A nanobody against a Rhodobacterales ABM domain-containing protein, mutation by mutation

The surface covered here is one face of a helix together with the strands and loops beside it. Along the helix runs a greasy stripe of leucine and alanine, bordered by acidic side chains. Next to it, the strands offer backbone groups for hydrogen bonding, and a nearby loop carries both an aspartate and an arginine. The target is the ABM domain-containing protein from Rhodobacterales, and the binder is a nanobody (VHH). Every pose and every verdict on binding below comes from predicted structures; nothing was measured.

Target sequence: MAQMMNCIKFKPKAGSHDALYKAIAIYLRDYPLPETVRLSAHDIGDGEHALIGFWGDLEDLADVLSNRIDNRFSDVIKPFVTPYPSGDEFQSFSGPGIDYNAFLESDD
Starting nanobody sequence: QVQLVETGGGLVQAGGSLRLSCATSGFESEYYVMGWYRQAPGKERELVASISNEGRTKYADSVKGRFTISRDNAKNTISLEMNSLKPDDTAVYYCNIIDIARFDPLNWGQGTQVTVSS

Residues are numbered sequentially along each chain, so the nanobody numbers follow no antibody scheme. In the starting model, CDR3 fills the center: binder Ile98, Ile100 and Phe103 sit against the greasy stripe, which includes target Leu58, Leu61, Ala62 and Leu65. Binder Val33, in CDR1, rests on target Ala62. In CDR2, binder Arg56 and Lys58 form salt bridges with target Asp57 and Asp63. Each mutant below is compared with the incumbent, the best design so far, and contacts can shift a little as the incumbent changes.

1. The first mutant combines K58Y + N96S + F103Y. In the incumbent, Lys58 pairs with target Asp63, Asn96 touches Ile69, and Phe103 is buried among target Asn6, Ile8, Trp55, Leu65, Phe73 and Phe90. The triple mutant is a poorer predicted binder, so the incumbent stays. Its pose is too uncertain to read new contacts. One plausible cost is the loss of Lys58's positive charge beside an acid, but the three mutations cannot be separated.

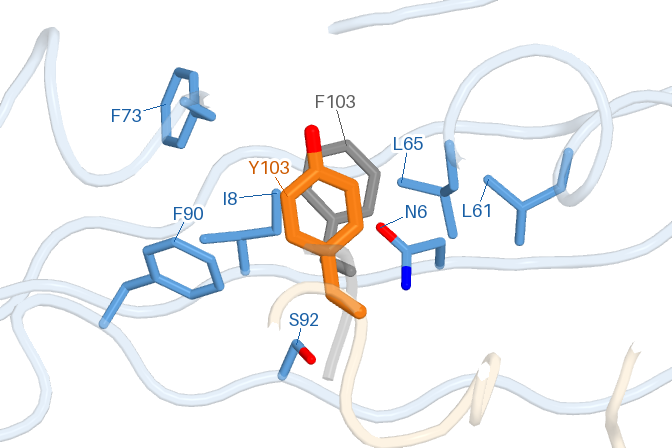
F103Y in the binder, near target Asn6, Ile8, Leu61, Leu65, Phe73, Phe90 and Ser92, with the old side chain gray, the new one orange and the target's residues blue. In every panel, a dashed line is a polar contact in that particular model; a bond that most other predictions lack is treated as absent in the text.

2. The next mutant carries K58R alone, at the same CDR2 lysine that pairs with target Asp63. It outperforms the incumbent in silico and replaces it. Arg58 now forms salt bridges with target Asp57, Asp60 and Asp63 and lies against Glu59. Arginine keeps the positive charge and spreads it over a broader group, which probably suits a cluster of acids.

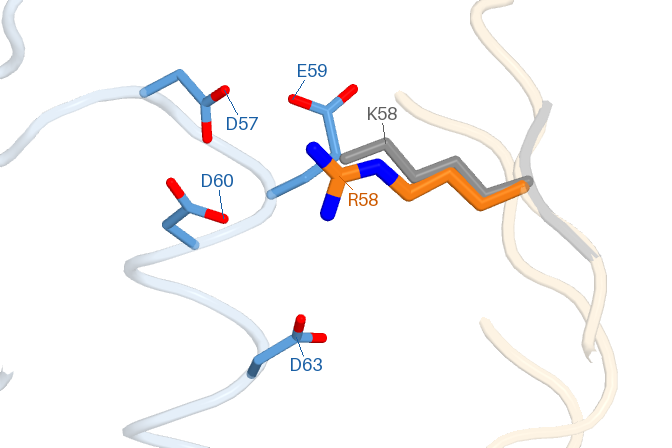
K58R in the binder, near target Asp57, Glu59, Asp60 and Asp63.

3. P105Q changes a CDR3 proline that rests on target Leu65 and Ile69, while its backbone hydrogen-bonds to Arg72. The mutant is predicted to bind more weakly, and Pro105 is kept. Gln105 still touches Ile69 but loses Leu65 and the backbone hydrogen bond. In CDR2, Arg56 picks up Asp57 as Arg58 lets it go. The likely cost is the lost contact around position 105.

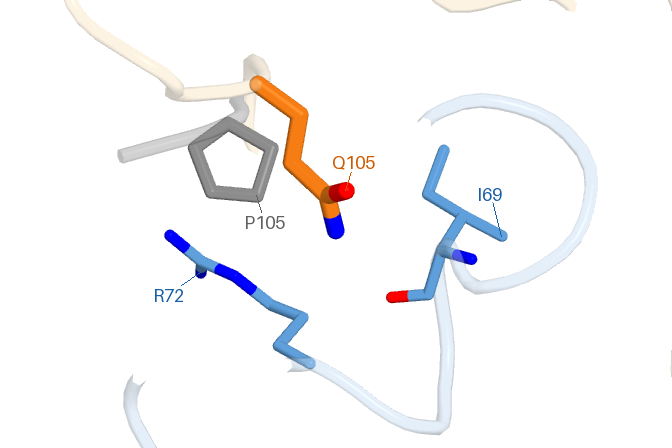
P105Q in the binder, near target Ile69 and Arg72.

4. This mutant pairs R58H + R102I. Arg58 holds the three target aspartates and lies along Glu59; Arg102, in CDR3, only grazes target Phe90 and Ser92. Predicted affinity falls, and neither mutation is carried forward. The new pose is not clear enough to interpret. Histidine is shorter than arginine and mostly uncharged at neutral pH, so a weaker hold on the acids is a reasonable guess, though R102I may contribute.

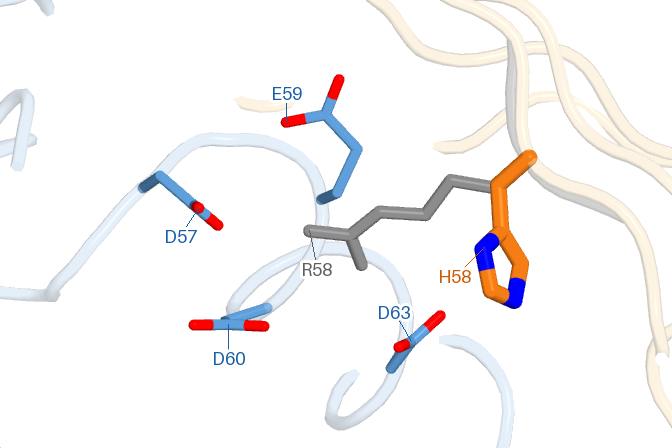
R58H in the binder, near target Asp57, Glu59, Asp60 and Asp63.

5. Three mutations come together here: S52T + E54T + R102K. Ser52 makes only slight contact with target Leu58 and Glu59, Glu54 has no lasting partner, and Arg102 skims Phe90 and Ser92. The mutant is a better predicted binder, and all three mutations join the incumbent. Thr52 and Thr54 both hydrogen-bond to target Glu59, with Thr52 also resting against it, while Lys102 touches what Arg102 did. The new hydrogen bonds may help, but the credit cannot be divided among the three.

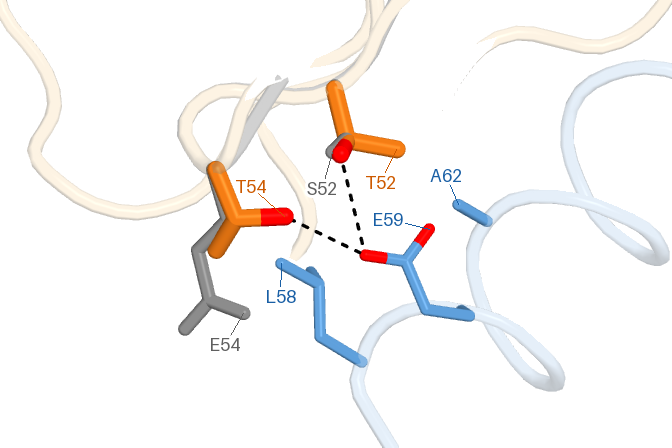
S52T and E54T in the binder, near target Leu58, Glu59 and Ala62.

6. T52Q returns to CDR2, where Thr52 hydrogen-bonds to target Glu59 and lies against it. The mutant underperforms in silico, so Thr52 stays. Gln52 reaches across both Glu59 and Ala62 but no longer makes the hydrogen bond. Elsewhere, Ile100 loses Trp55, and Asp104 loses its contacts with Arg72 and the backbone of Phe73. The longer side chain probably fits this spot less well.

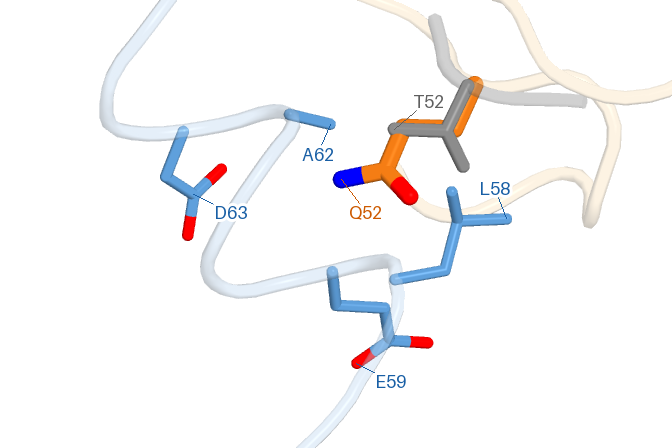
T52Q in the binder, near target Leu58, Glu59, Ala62 and Asp63.

7. Y31L replaces a CDR1 tyrosine that rests on target Met4 and Trp55. The mutation is predicted to be advantageous and is carried forward. Leu31 itself makes only light contact with Met4 and Ser94. Binder Val33 and Leu47 gain contact with target Ser66, and Leu47 also reaches Asn67, but Asp104 gives up its salt bridge with Arg72. These mixed changes do not clearly explain the gain.

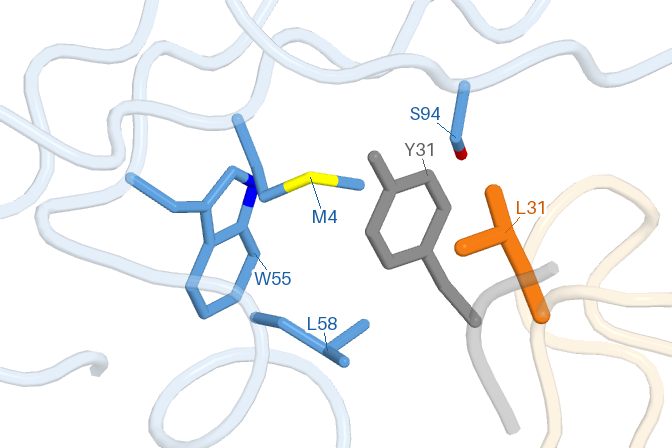
Y31L in the binder, near target Met4, Trp55, Leu58 and Ser94.

8. The next mutant joins V33L + I100F + P105R. Val33 sits on target Ala62 and Ser66. Ile100 nestles among Leu58, Leu61, Ala62 and Leu65, with its backbone hydrogen-bonded to Ser94, and Pro105 touches Ile69 and Arg72. The triple mutant is predicted to bind far more weakly, and the incumbent holds. No reliable new contacts can be read. All three replacements are larger, so crowding is a fair suspicion, but no single one can be blamed.

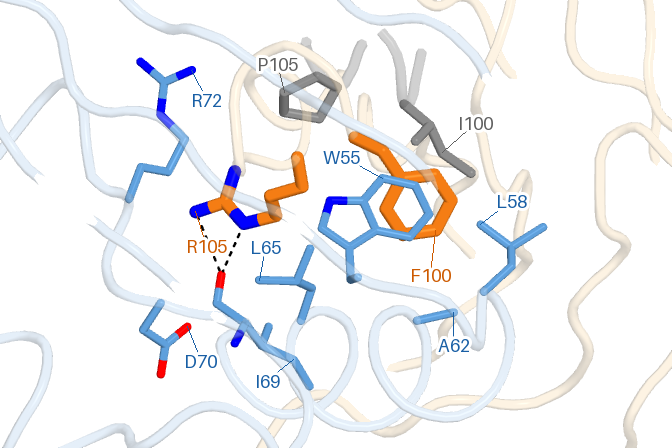
I100F and P105R in the binder, near target Trp55, Leu58, Ala62, Leu65, Ile69, Asp70 and Arg72.

9. I98V trims a CDR3 isoleucine that lies against target Leu65, Ser66 and Ile69. The mutant is a far poorer predicted binder, and Ile98 remains. Val98 touches Ala62 and Leu65 instead. Binder Tyr37 loses both Ile69 and its hydrogen bond to the backbone of Ser66, although Leu31 gains several contacts. Valine is one carbon shorter, so it probably fills the greasy surface less completely.

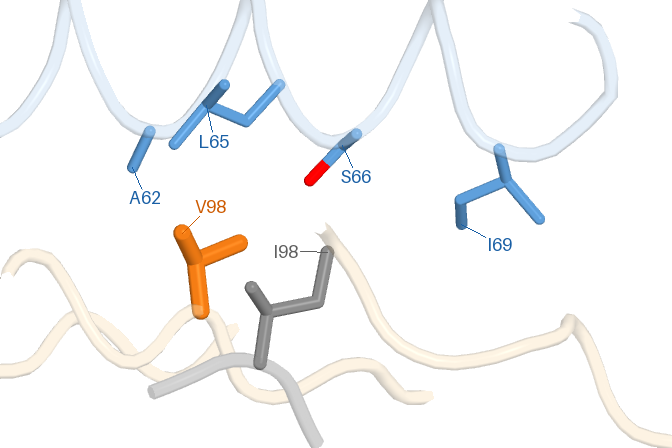
I98V in the binder, near target Ala62, Leu65, Ser66 and Ile69.

10. This mutant pairs A101R + P105Q. Ala101 uses its backbone to hydrogen-bond with target Ser92 and Phe93, while Pro105 rests on Ile69 and Arg72. Predicted affinity rises, and both mutations enter the incumbent. The backbone of residue 101 keeps Ser92, and the new arginine side chain hydrogen-bonds to the backbone of Ser94. Gln105 does little more than brush Arg72. The added hydrogen bond is a plausible source of the gain, although the pair was not split.

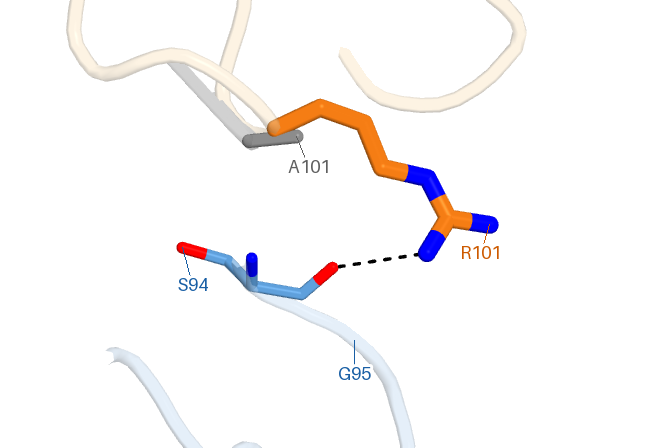
A101R in the binder, near target Ser94 and Gly95.

11. R101S + Q105E alters the same two CDR3 positions. Arg101 holds target Ser92 through its backbone and the backbone of Ser94 through its side chain; Gln105 lightly meets Arg72. The double mutant is predicted to be damaging, and the incumbent is unchanged. Ser101 has only a backbone-to-backbone hydrogen bond with Ser94, while Glu105 gains a salt bridge with Arg72. Losing the long arginine side chain may outweigh that new charge pair.

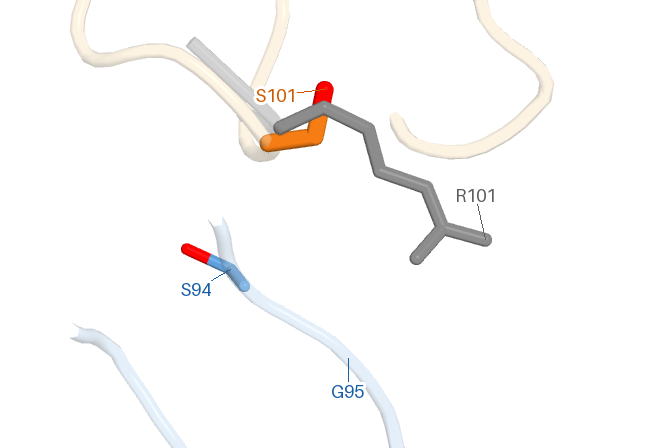
R101S in the binder, near target Ser94 and Gly95.

12. R58Y + I98L touches two loops at once. Arg58 now has a salt bridge with target Asp63 alone, and Ile98 rests on Leu65. The mutant is a poorer predicted binder, and neither change is kept. Tyr58 finds no lasting partner, whereas Leu98 still meets Leu65; binder Arg56 reaches over to Asp63. The missing positive charge at position 58 is the likelier problem, but the effect of I98L remains unresolved.

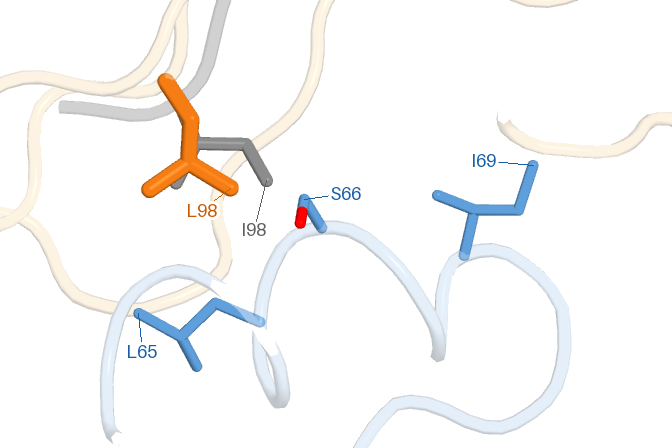
I98L in the binder, near target Leu65, Ser66 and Ile69.

13. Three CDR2 mutations arrive together: T52K + N53Y + R56K. Thr52 lies against target Glu59, Asn53 skims Leu58, and Arg56 bridges to Asp57 while resting on Glu59. The mutant is predicted to bind more weakly, so all three are dropped. Lys52 gains salt bridges with Glu59 and Asp63, and Lys56 pairs with Glu59 instead of Asp57. Yet the whole pose shifts, and Arg101 loses its side-chain hydrogen bond to the backbone of Ser94. The new charge pairs may not repay that disruption.

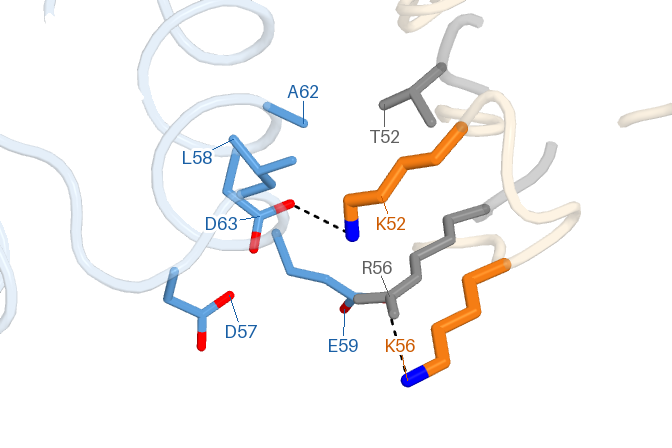
T52K and R56K in the binder, near target Asp57, Leu58, Glu59, Ala62 and Asp63.

14. R58H now appears by itself, replacing the arginine that pairs with target Asp63. The mutant underperforms the incumbent in silico, and Arg58 stays. His58 makes no lasting contact with the target, and nothing else in the interface changes noticeably. The simplest inference is that the salt bridge is missed.

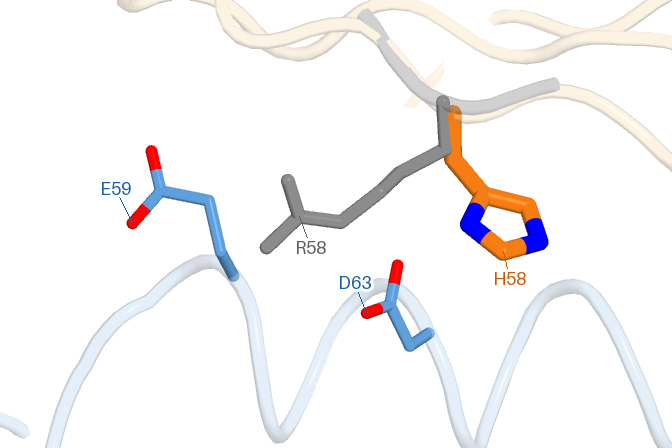
R58H in the binder, near target Glu59 and Asp63.

15. T52R places a long, charged side chain where Thr52 rests on target Glu59. Predicted affinity falls sharply, and the mutation is rejected. Arg52 does form salt bridges with Glu59 and Asp63 and also touches Ala62. Meanwhile, Ile100 loses Leu58 and its backbone hydrogen bond to Ser94, and the backbone of Arg101 loses Ser92. The bulk of arginine here probably disturbs the neighboring CDR3 contacts.

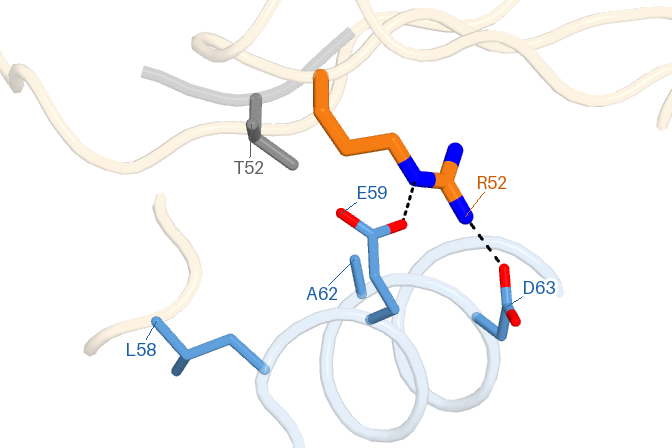
T52R in the binder, near target Leu58, Glu59, Ala62 and Asp63.

16. V33G strips the side chain from a CDR1 valine that sits on target Ala62 and Ser66. The mutant is predicted to be severely damaging, so Val33 is retained. The model does not settle on a dependable pose, and no new contacts can be described. Glycine has no side chain to cover the helix, which probably leaves a gap.

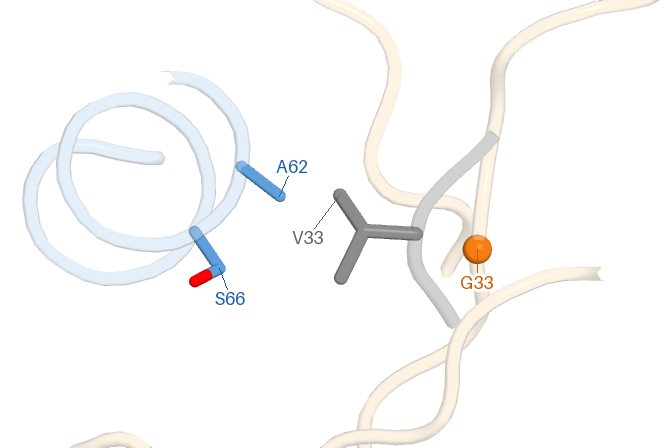
V33G in the binder, near target Ala62 and Ser66.

17. T52A shortens the CDR2 threonine that rests against target Glu59. The mutant is a much poorer predicted binder, and Thr52 is kept. Ala52 scarcely meets Leu58 and Glu59; Leu31 gains Leu58, but Val33 loses Ser66. Alanine lacks threonine's hydroxyl and one of its carbons, so it probably offers Glu59 too little.

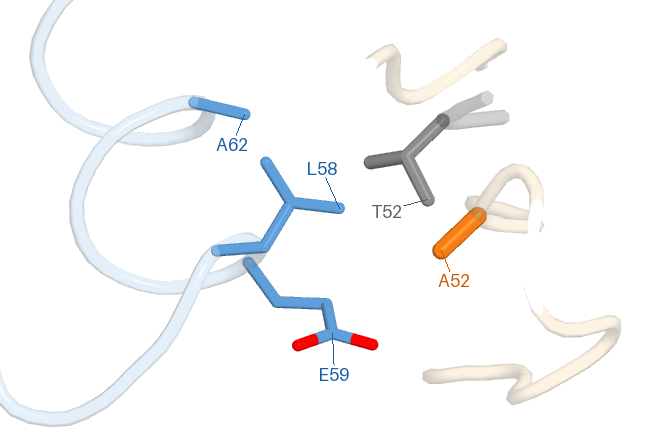
T52A in the binder, near target Leu58, Glu59 and Ala62.

18. L31N + R101N changes CDR1 and CDR3 together. Leu31 lightly touches target Met4, Ser94, Gly95 and Pro96, while Arg101 hydrogen-bonds to Ser92 and Ser94. The double mutant is predicted to bind far more weakly, and the incumbent stands. Asn31 now rests on Leu58, but Asn101 has only slight contact with Ser92, Phe93 and Ser94. Loss of the arginine's hydrogen bonds is a likely factor, though L31N may share the blame.

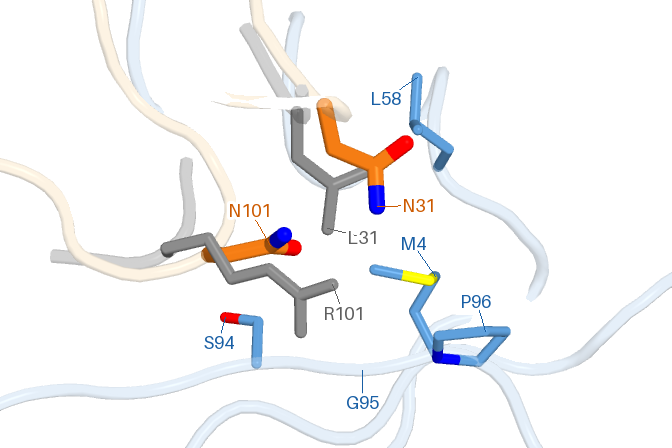
R101N and L31N in the binder, near target Met4, Leu58, Ser94, Gly95 and Pro96.

The overall best is therefore the mutant from paragraph 10. It differs from the start by Y31L + S52T + E54T + K58R + A101R + R102K + P105Q, and it is a far better predicted binder than the starting design.

Final nanobody sequence: QVQLVETGGGLVQAGGSLRLSCATSGFESELYVMGWYRQAPGKERELVASITNTGRTRYADSVKGRFTISRDNAKNTISLEMNSLKPDDTAVYYCNIIDIRKFDQLNWGQGTQVTVSS

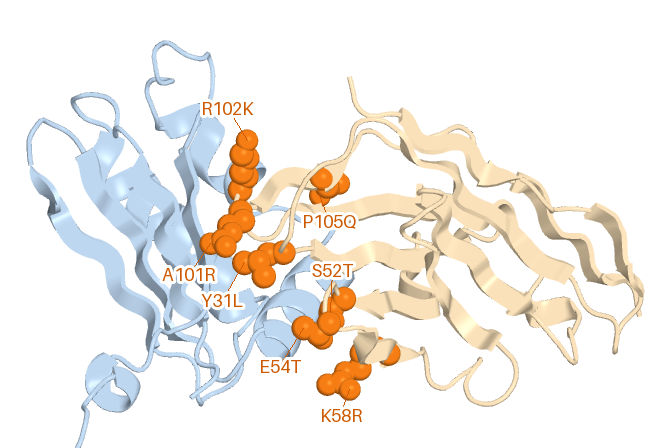
The whole final complex, with the target pale blue, the binder pale orange and the side chains that differ from the start shown as orange spheres.

What this target wants from a binder, as far as the predictions favor anything, is a snug greasy core with well-placed charge at its edge. Against the helix, they favor Val33 and Ile98: glycine at 33 and valine at 98 each fare far worse alone, while leucine at either position was tried only in combination. Ile100 and Phe103 also fill the core, but their replacements were never isolated.

Beside the acids, position 58 wants a positive charge, with arginine favored over lysine, and histidine falling short. Position 52 wants the compact, polar threonine. Alanine, glutamine and arginine all do worse there, so a new salt bridge is no guarantee of a gain. Arg56 reaches Asp57 and Glu59, but its replacement by lysine was tested only within a group.

Along the strand, a long side chain that can hydrogen-bond, such as Arg101, looks useful, although every test of it came with a second mutation. Leucine is favored over tyrosine at position 31 for reasons the contacts leave open. Position 105 depends on context: glutamine is unfavorable alone in an earlier incumbent, yet part of a favorable pair later. The predictions advise against hollowing out the greasy core, removing the charge at position 58, or forcing bulk into position 52.